# A minibinder against a bacterial BrnT family toxin

A phenylalanine sits in a helical stretch of this bacterial BrnT family toxin, surrounded by acidic side chains. The site also takes in a tyrosine and a short strand near the N-terminus. Nothing here is measured in a lab: structures and outcomes alike are computed predictions.

Target: MRAISSIKWTEENVQHIARHGIRPEEVEEVCFNEDNVPFIRSGRENLHYVFGRTYSGRFLFVVAKFARHGEARVITARDMNTWEKNYFKKRGK

Starting binder: DDFDDAVVLRRIRRLKISKAGRRFVRRLVKTEGRKAAIRIVRELLRALRAGDLRKAMAIYRAAQAKDPNFVTQREFWKVLHLLRKQLKQ

This is the structural model for those sequences.
Amino acid sequence: MRAISSIKWTEENVQHIARHGIRPEEVEEVCFNEDNVPFIRSGRENLHYVFGRTYSGRFLFVVAKFARHGEARVITARDMNTWEKNYFKKRGK
Amino acid sequence: DDFDDAVVLRRIRRLKISKAGRRFVRRLVKTEGRKAAIRIVRELLRALRAGDLRKAMAIYRAAQAKDPNFVTQREFWKVLHLLRKQLKQ
């Protein structure tokens, strides 16, 4: 799996996720969580759908687009709905 | 001071057991020098004890600004994970 090493933040994508009450550090917590490894689905056009938790326990859904050298851009991020939380809980079963 | 130099140096030594920790310390010392690296790790430990991840990320960005080849966000979050484990013991 091609892993995300860094997220490139722009004013535009920071402002976009802020509309959902999400800060850049929360997205990084989810993507790089060593205690609760995120569940990641690959999509078309280098899109990745990231299901994970912050260290405070918040359930986030992140859409990221891969670029070269492990860098990714965040397309959007939001809280999971109930179905997504259940989906995430079952991911290793 | 909870984090005198001896305590910080012990935390740094433990960090260097891991590959990510060794890379982090090496890059930080190369860019900032040994004394500044100790002060920076102390600030990082204080931020983690306070649960202040915004401060921790500000520390990362300041180091990255001085060294374009500084560790990646993934490597830094692994360092944070290792330090947090040390603090919880």

The phenylalanine is target F32, and the 89-residue binder faces the site mainly with helices 4 and 5. Every mutation is in the binder, and each candidate is built on and compared with the baseline, the best design so far.

## The N-terminal backbone and the periphery

Assuming the binder acquires R61N and R74E, the complex is predicted to be far less stable. Binder R74, in helix 5, hydrogen-bonds to the backbone of target I4 and S5 and rests against S5 and F32, while R61 in helix 4 has no steady partner. The candidate has no reliable placement. Glutamate plausibly suits this acidic site poorly, but either mutation could be responsible.

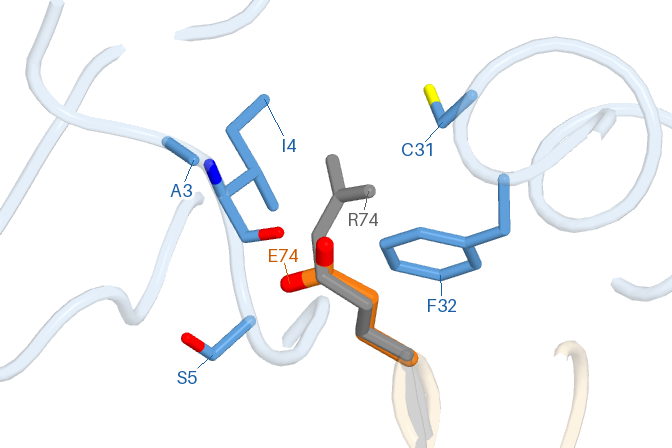
R74E laid onto the baseline pose near target I4, S5 and F32, with the old side chain gray, the new one orange and target residues blue. Only one of the repeated predictions is pictured each time, with dashes for its possible hydrogen bonds; the discussion ignores those that don't recur across predictions.

Binding is evaluated for R74H alone, which is predicted to hurt it severely. Again no convincing complex forms. Histidine is shorter than arginine and mostly neutral, so position 74 probably depends on reach, positive charge or both.

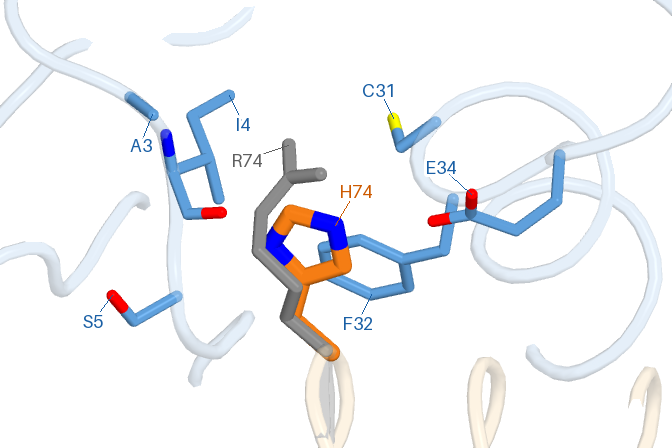
R74H laid onto the baseline pose near target I4, S5 and F32.

If R61Q with R84A is tested, it should come out behind the baseline. Binder R84, in helix 5, only grazes target Y55, and alanine loses that touch. Neither residue at 61 holds a contact. Removing two positive charges may weaken attraction to the acidic surface, though their shares cannot be separated.

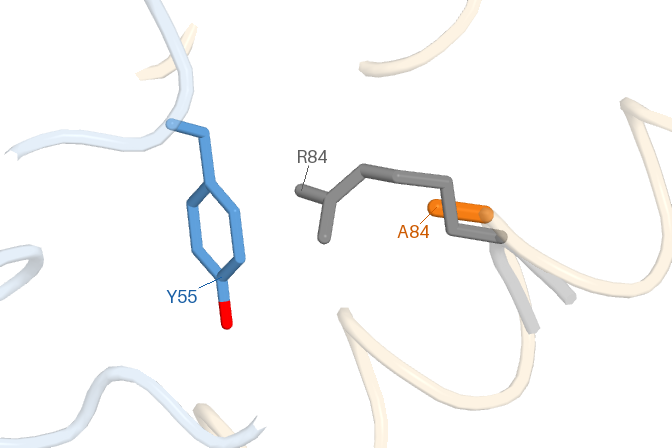
R84A beside target Y55.

On the matter of R61F, predicted binding suffers greatly. The model cannot place this binder with confidence. R61 has no steady contact to lose, so contacts do not explain the result; lost charge or added bulk might.

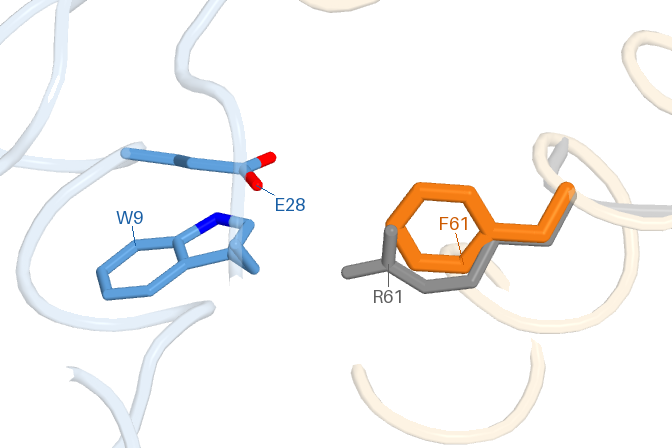
R61F laid onto the baseline pose near target W9 and E28.

## The acidic loop and neighboring contacts

With H81R, the complex is predicted to be more stable. Binder H81, in helix 5, lies against target E34 and hydrogen-bonds to D35. Arginine packs against both and forms a salt bridge with D35, so a long cation appears to suit this loop. H81R joins the baseline.

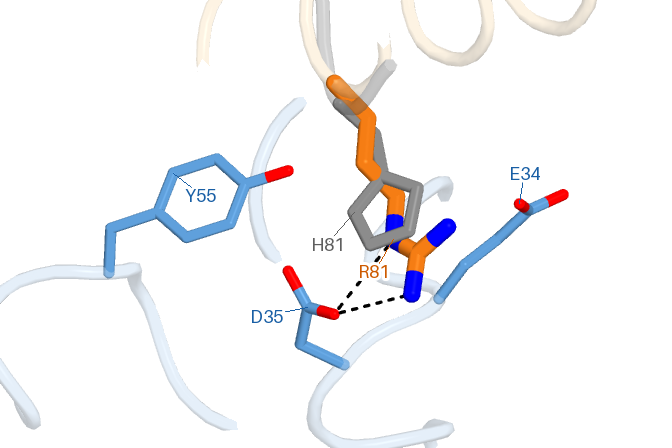
H81R with target E34, D35 and Y55.

Evaluated together, K78D and R81H badly hurt predicted binding. In the baseline, binder K78 and R81 form salt bridges with target E34 and D35 respectively; the candidate has no dependable pose. Histidine at 81 is tolerated in the starting design, so suspicion falls mainly on placing aspartate opposite E34.

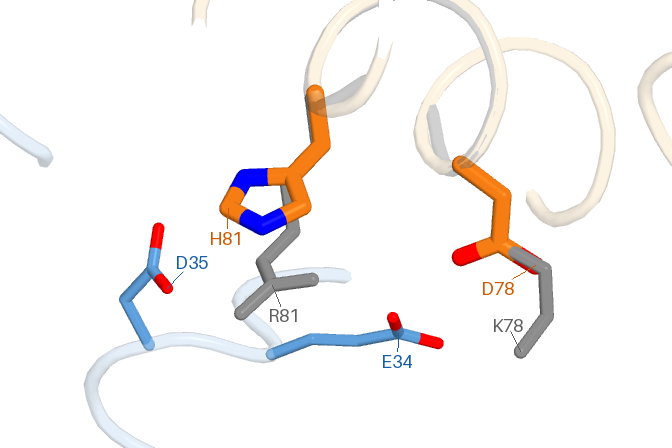
K78D and R81H laid onto the baseline pose near target E34 and D35.

A candidate carrying Q73F and R81E should come out far behind the baseline. Binder Q73, in helix 5, hydrogen-bonds along target S5, S6 and I7 and packs against E28 and F32. No trustworthy pose survives. Phenylalanine has no side-chain hydrogen bonds to offer and glutamate would repel target D35, so either could account for this.

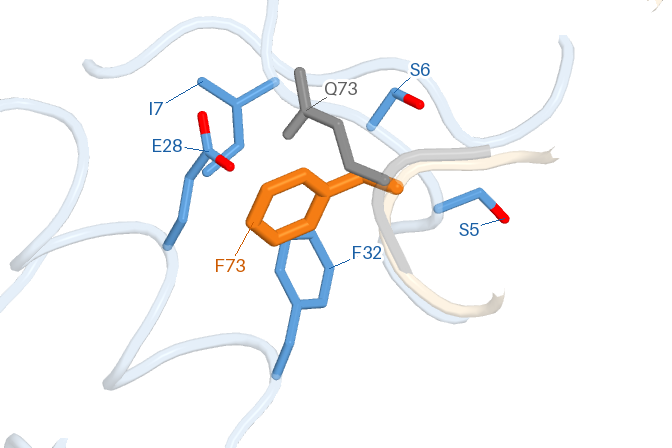
Q73F laid onto the baseline pose near target S5, S6, I7, E28 and F32.

As for R54Y with K78E, computed binding suffers heavily. Binder R54, in helix 4, pairs with target E25, though it also sits near the like-charged R23. Both that salt bridge and the one from binder K78 to target E34 lose their cation, and the placement becomes uncertain. Both acids tried at 78 accompany large predicted losses, although neither comes alone.

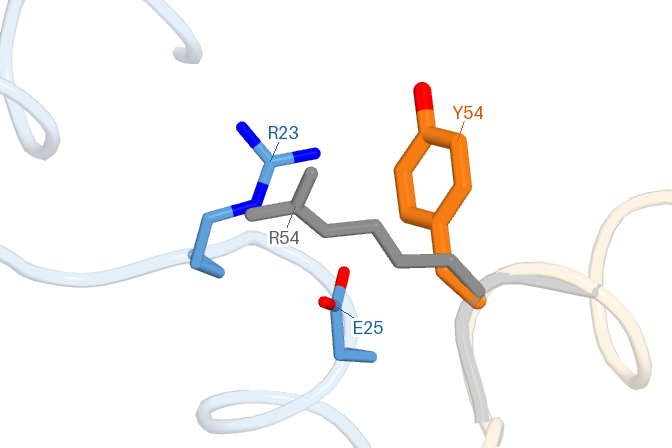
R54Y laid onto the baseline pose near target R23 and E25.

Assuming the binder takes on K16R and R81K, the modelled complex is less stable. Position 16, in helix 1, makes no steady contact either way. Binder K81 keeps the salt bridge to target D35 and hydrogen-bonds to the E34 backbone, but no longer packs on D35.

Elsewhere, binder L53 trades target E25 for Y55 and R84 gains a hydrogen bond to Y55, while Q73 and W77 lose theirs to target S6 and E28. Lysine may seat the helix differently from arginine, though K16R is not ruled out.

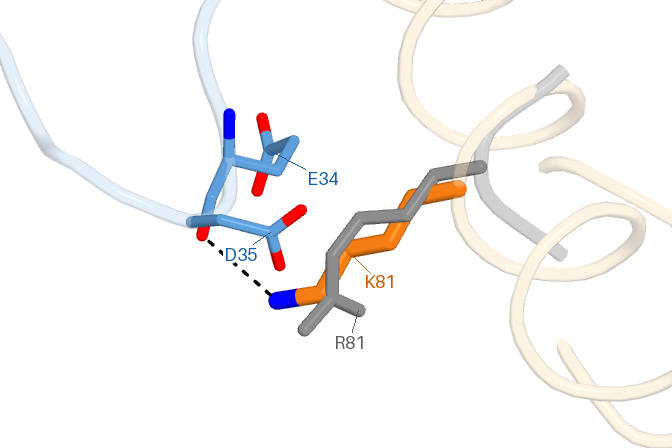
R81K with target E34 and D35.

Binding is evaluated for A63V with K78R, a pair predicted to help. Position 63, in helix 4, has no steady target contact before or after, and binder R78 keeps lysine's packing and salt bridge with target E34. The contacts therefore leave the gain unexplained. Arginine's broader charged group or valine's packing within the binder could contribute, and both are carried forward.

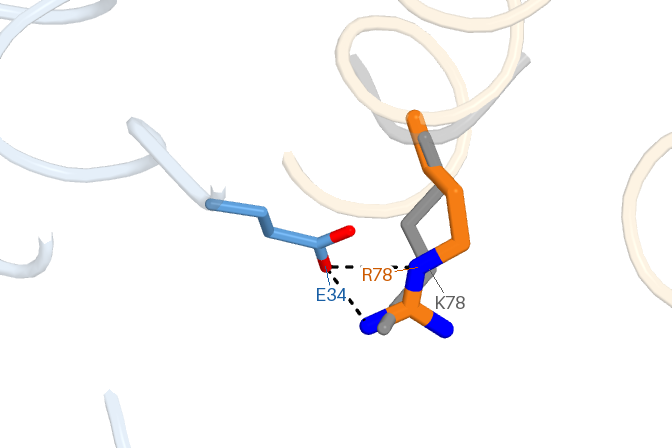
K78R beside target E34.

## Around target F32 and Y55, and away from the site

If L53M with W77F is tested, it should finish ahead of the baseline. Binder L53, in helix 4, touches target E29, and methionine extends that contact to Y55. In helix 5, binder F77 packs against target E28, E29, F32 and Y55 as tryptophan does, but without the hydrogen bond to E28. Binder R81 also stops packing on target E34.

The ring's packing seems to matter more than its hydrogen bond, though this pair does not divide the credit. Both mutations enter the baseline.

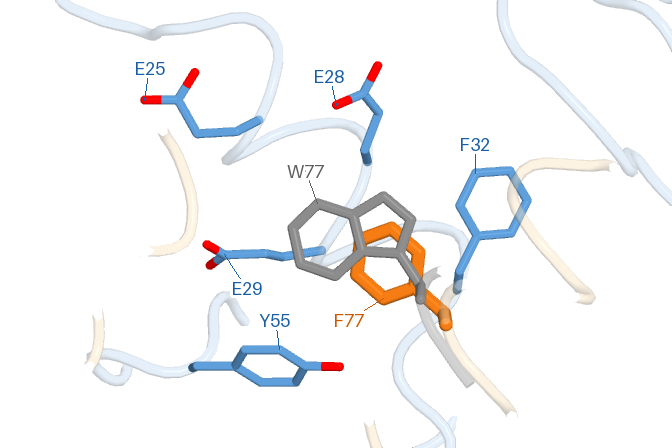
W77F among target E25, E28, E29, F32 and Y55.

On the matter of F77S with R84M, predicted binding suffers sharply. The baseline has binder F77 across the middle of the site and R84 against target Y55; the candidate has no credible pose. Serine is too small to replace a ring, which is the likelier cause, but R84M also removes a charge.

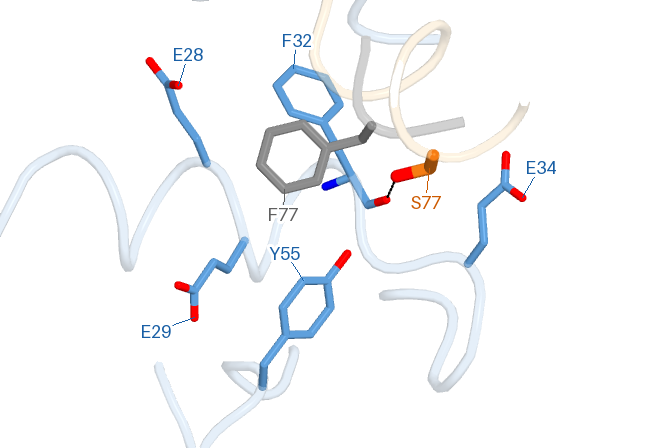
F77S laid onto the baseline pose near target E28, E29, F32, E34 and Y55.

Given Q73T and F77W, the complex is expected to be much less stable. Binder T73 keeps the backbone pairing with target S5 but loses the hydrogen bonds to S6 and I7. Binder W77 regains its bond to target E28 and touches E25, and R81 returns to E34, while M53 loses both E29 and Y55. Earlier baselines accommodate tryptophan, so threonine's short reach is a plausible cause, as is a poor fit between W77 and M53.

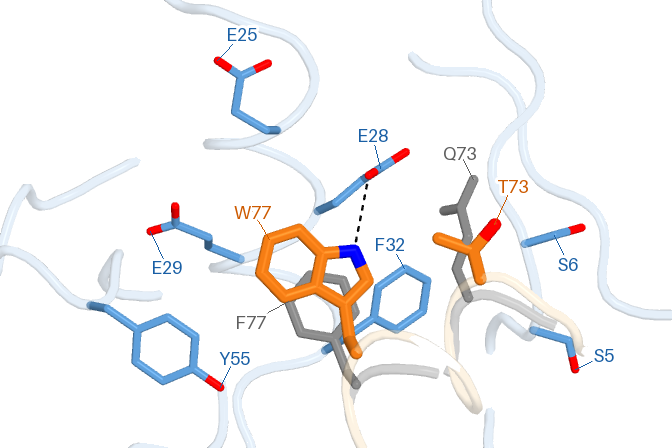
Q73T and F77W with target S5, S6, E25, E28, E29, F32 and Y55.

E43A, when evaluated, neither helps nor hurts predicted binding appreciably. This position in binder helix 3 has no steady target contact with either side chain, which fits the result. The baseline keeps glutamate.

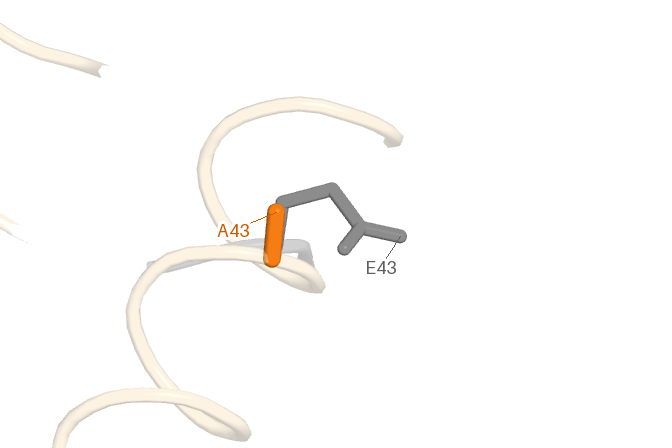
E43A, with no target residue close enough to draw.

If R54H with Q73M is tested, it should land well behind the baseline. Binder R54 now only packs against target E25, and histidine hydrogen-bonds to it instead. Binder M73 retains the S5 backbone pairing but loses target S6 and I7. Binder F77 also slips off target E28, and new contacts from R81 to E34 evidently do not compensate. Glutamine's amide looks important, although every replacement at 73 comes with a second mutation.

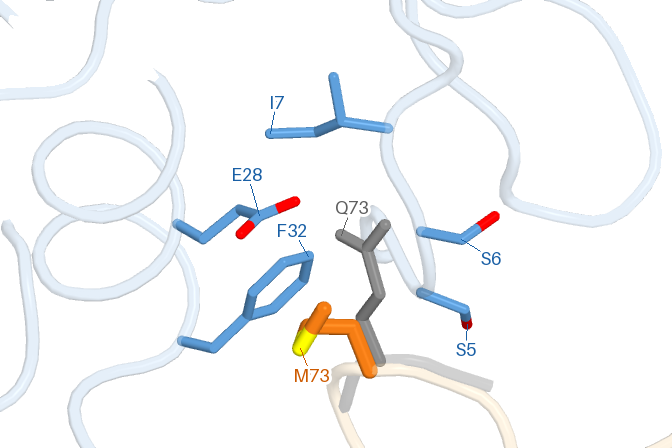
Q73M with target S5, S6, I7, E28 and F32.

As for L82F, predicted binding is essentially unaffected. Although position 82 lies in binder helix 5, neither side chain steadily touches the target. Leucine stays.

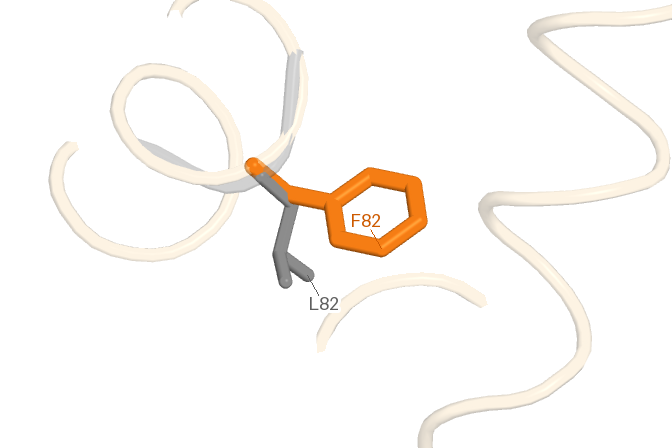
L82F, with no target residue close enough to draw.

Assuming the binder reverts through M53L, the complex is predicted to be less stable. Leucine touches target E25 and E29 rather than E29 and Y55, and binder F77 loses Y55 too. This single change supports methionine in its own right, probably because its longer, flexible chain reaches the tyrosine. M53 stays.

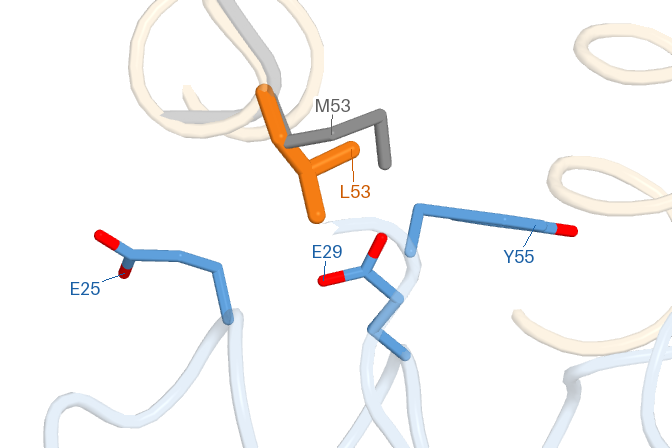
M53L with target E25, E29 and Y55.

## What the target wants

The best design carries L53M, A63V, W77F, K78R and H81R. It is predicted to bind far better than the start, with a confidently modelled interface.

Final binder: DDFDDAVVLRRIRRLKISKAGRRFVRRLVKTEGRKAAIRIVRELLRALRAGDMRKAMAIYRAVQAKDPNFVTQREFFRVLRLLRKQLKQ

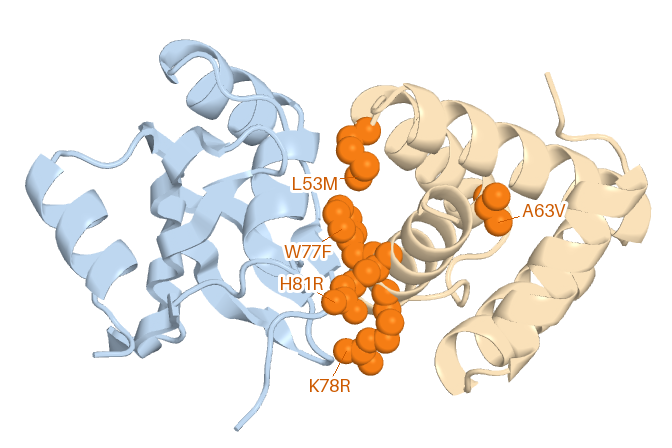
The final complex, with the target pale blue, the binder pale orange and side chains that differ from the start as orange spheres.

At the target's N-terminal backbone, from I4 to I7, the predictions favor binder Q73 and R74, long polar residues that also rest on F32. In the center they favor an aromatic ring at binder 77 against target E28, E29, F32 and Y55, with phenylalanine beside M53 the best combination tried.

Around the edge they favor positive charge, with binder R78 and R81 pairing with target E34 and D35. Binder R54 and R84, against target E25 and Y55, appear worth keeping. So does R61, which forms a salt bridge with target E28 in the final model despite having no steady contact at first.

The predictions argue most directly against histidine at binder 74, phenylalanine at 61 and leucine at 53 beside F77. From paired mutations, they also suggest avoiding acids at 74, 78 and 81, a small residue at 77, and any loss of glutamine at 73.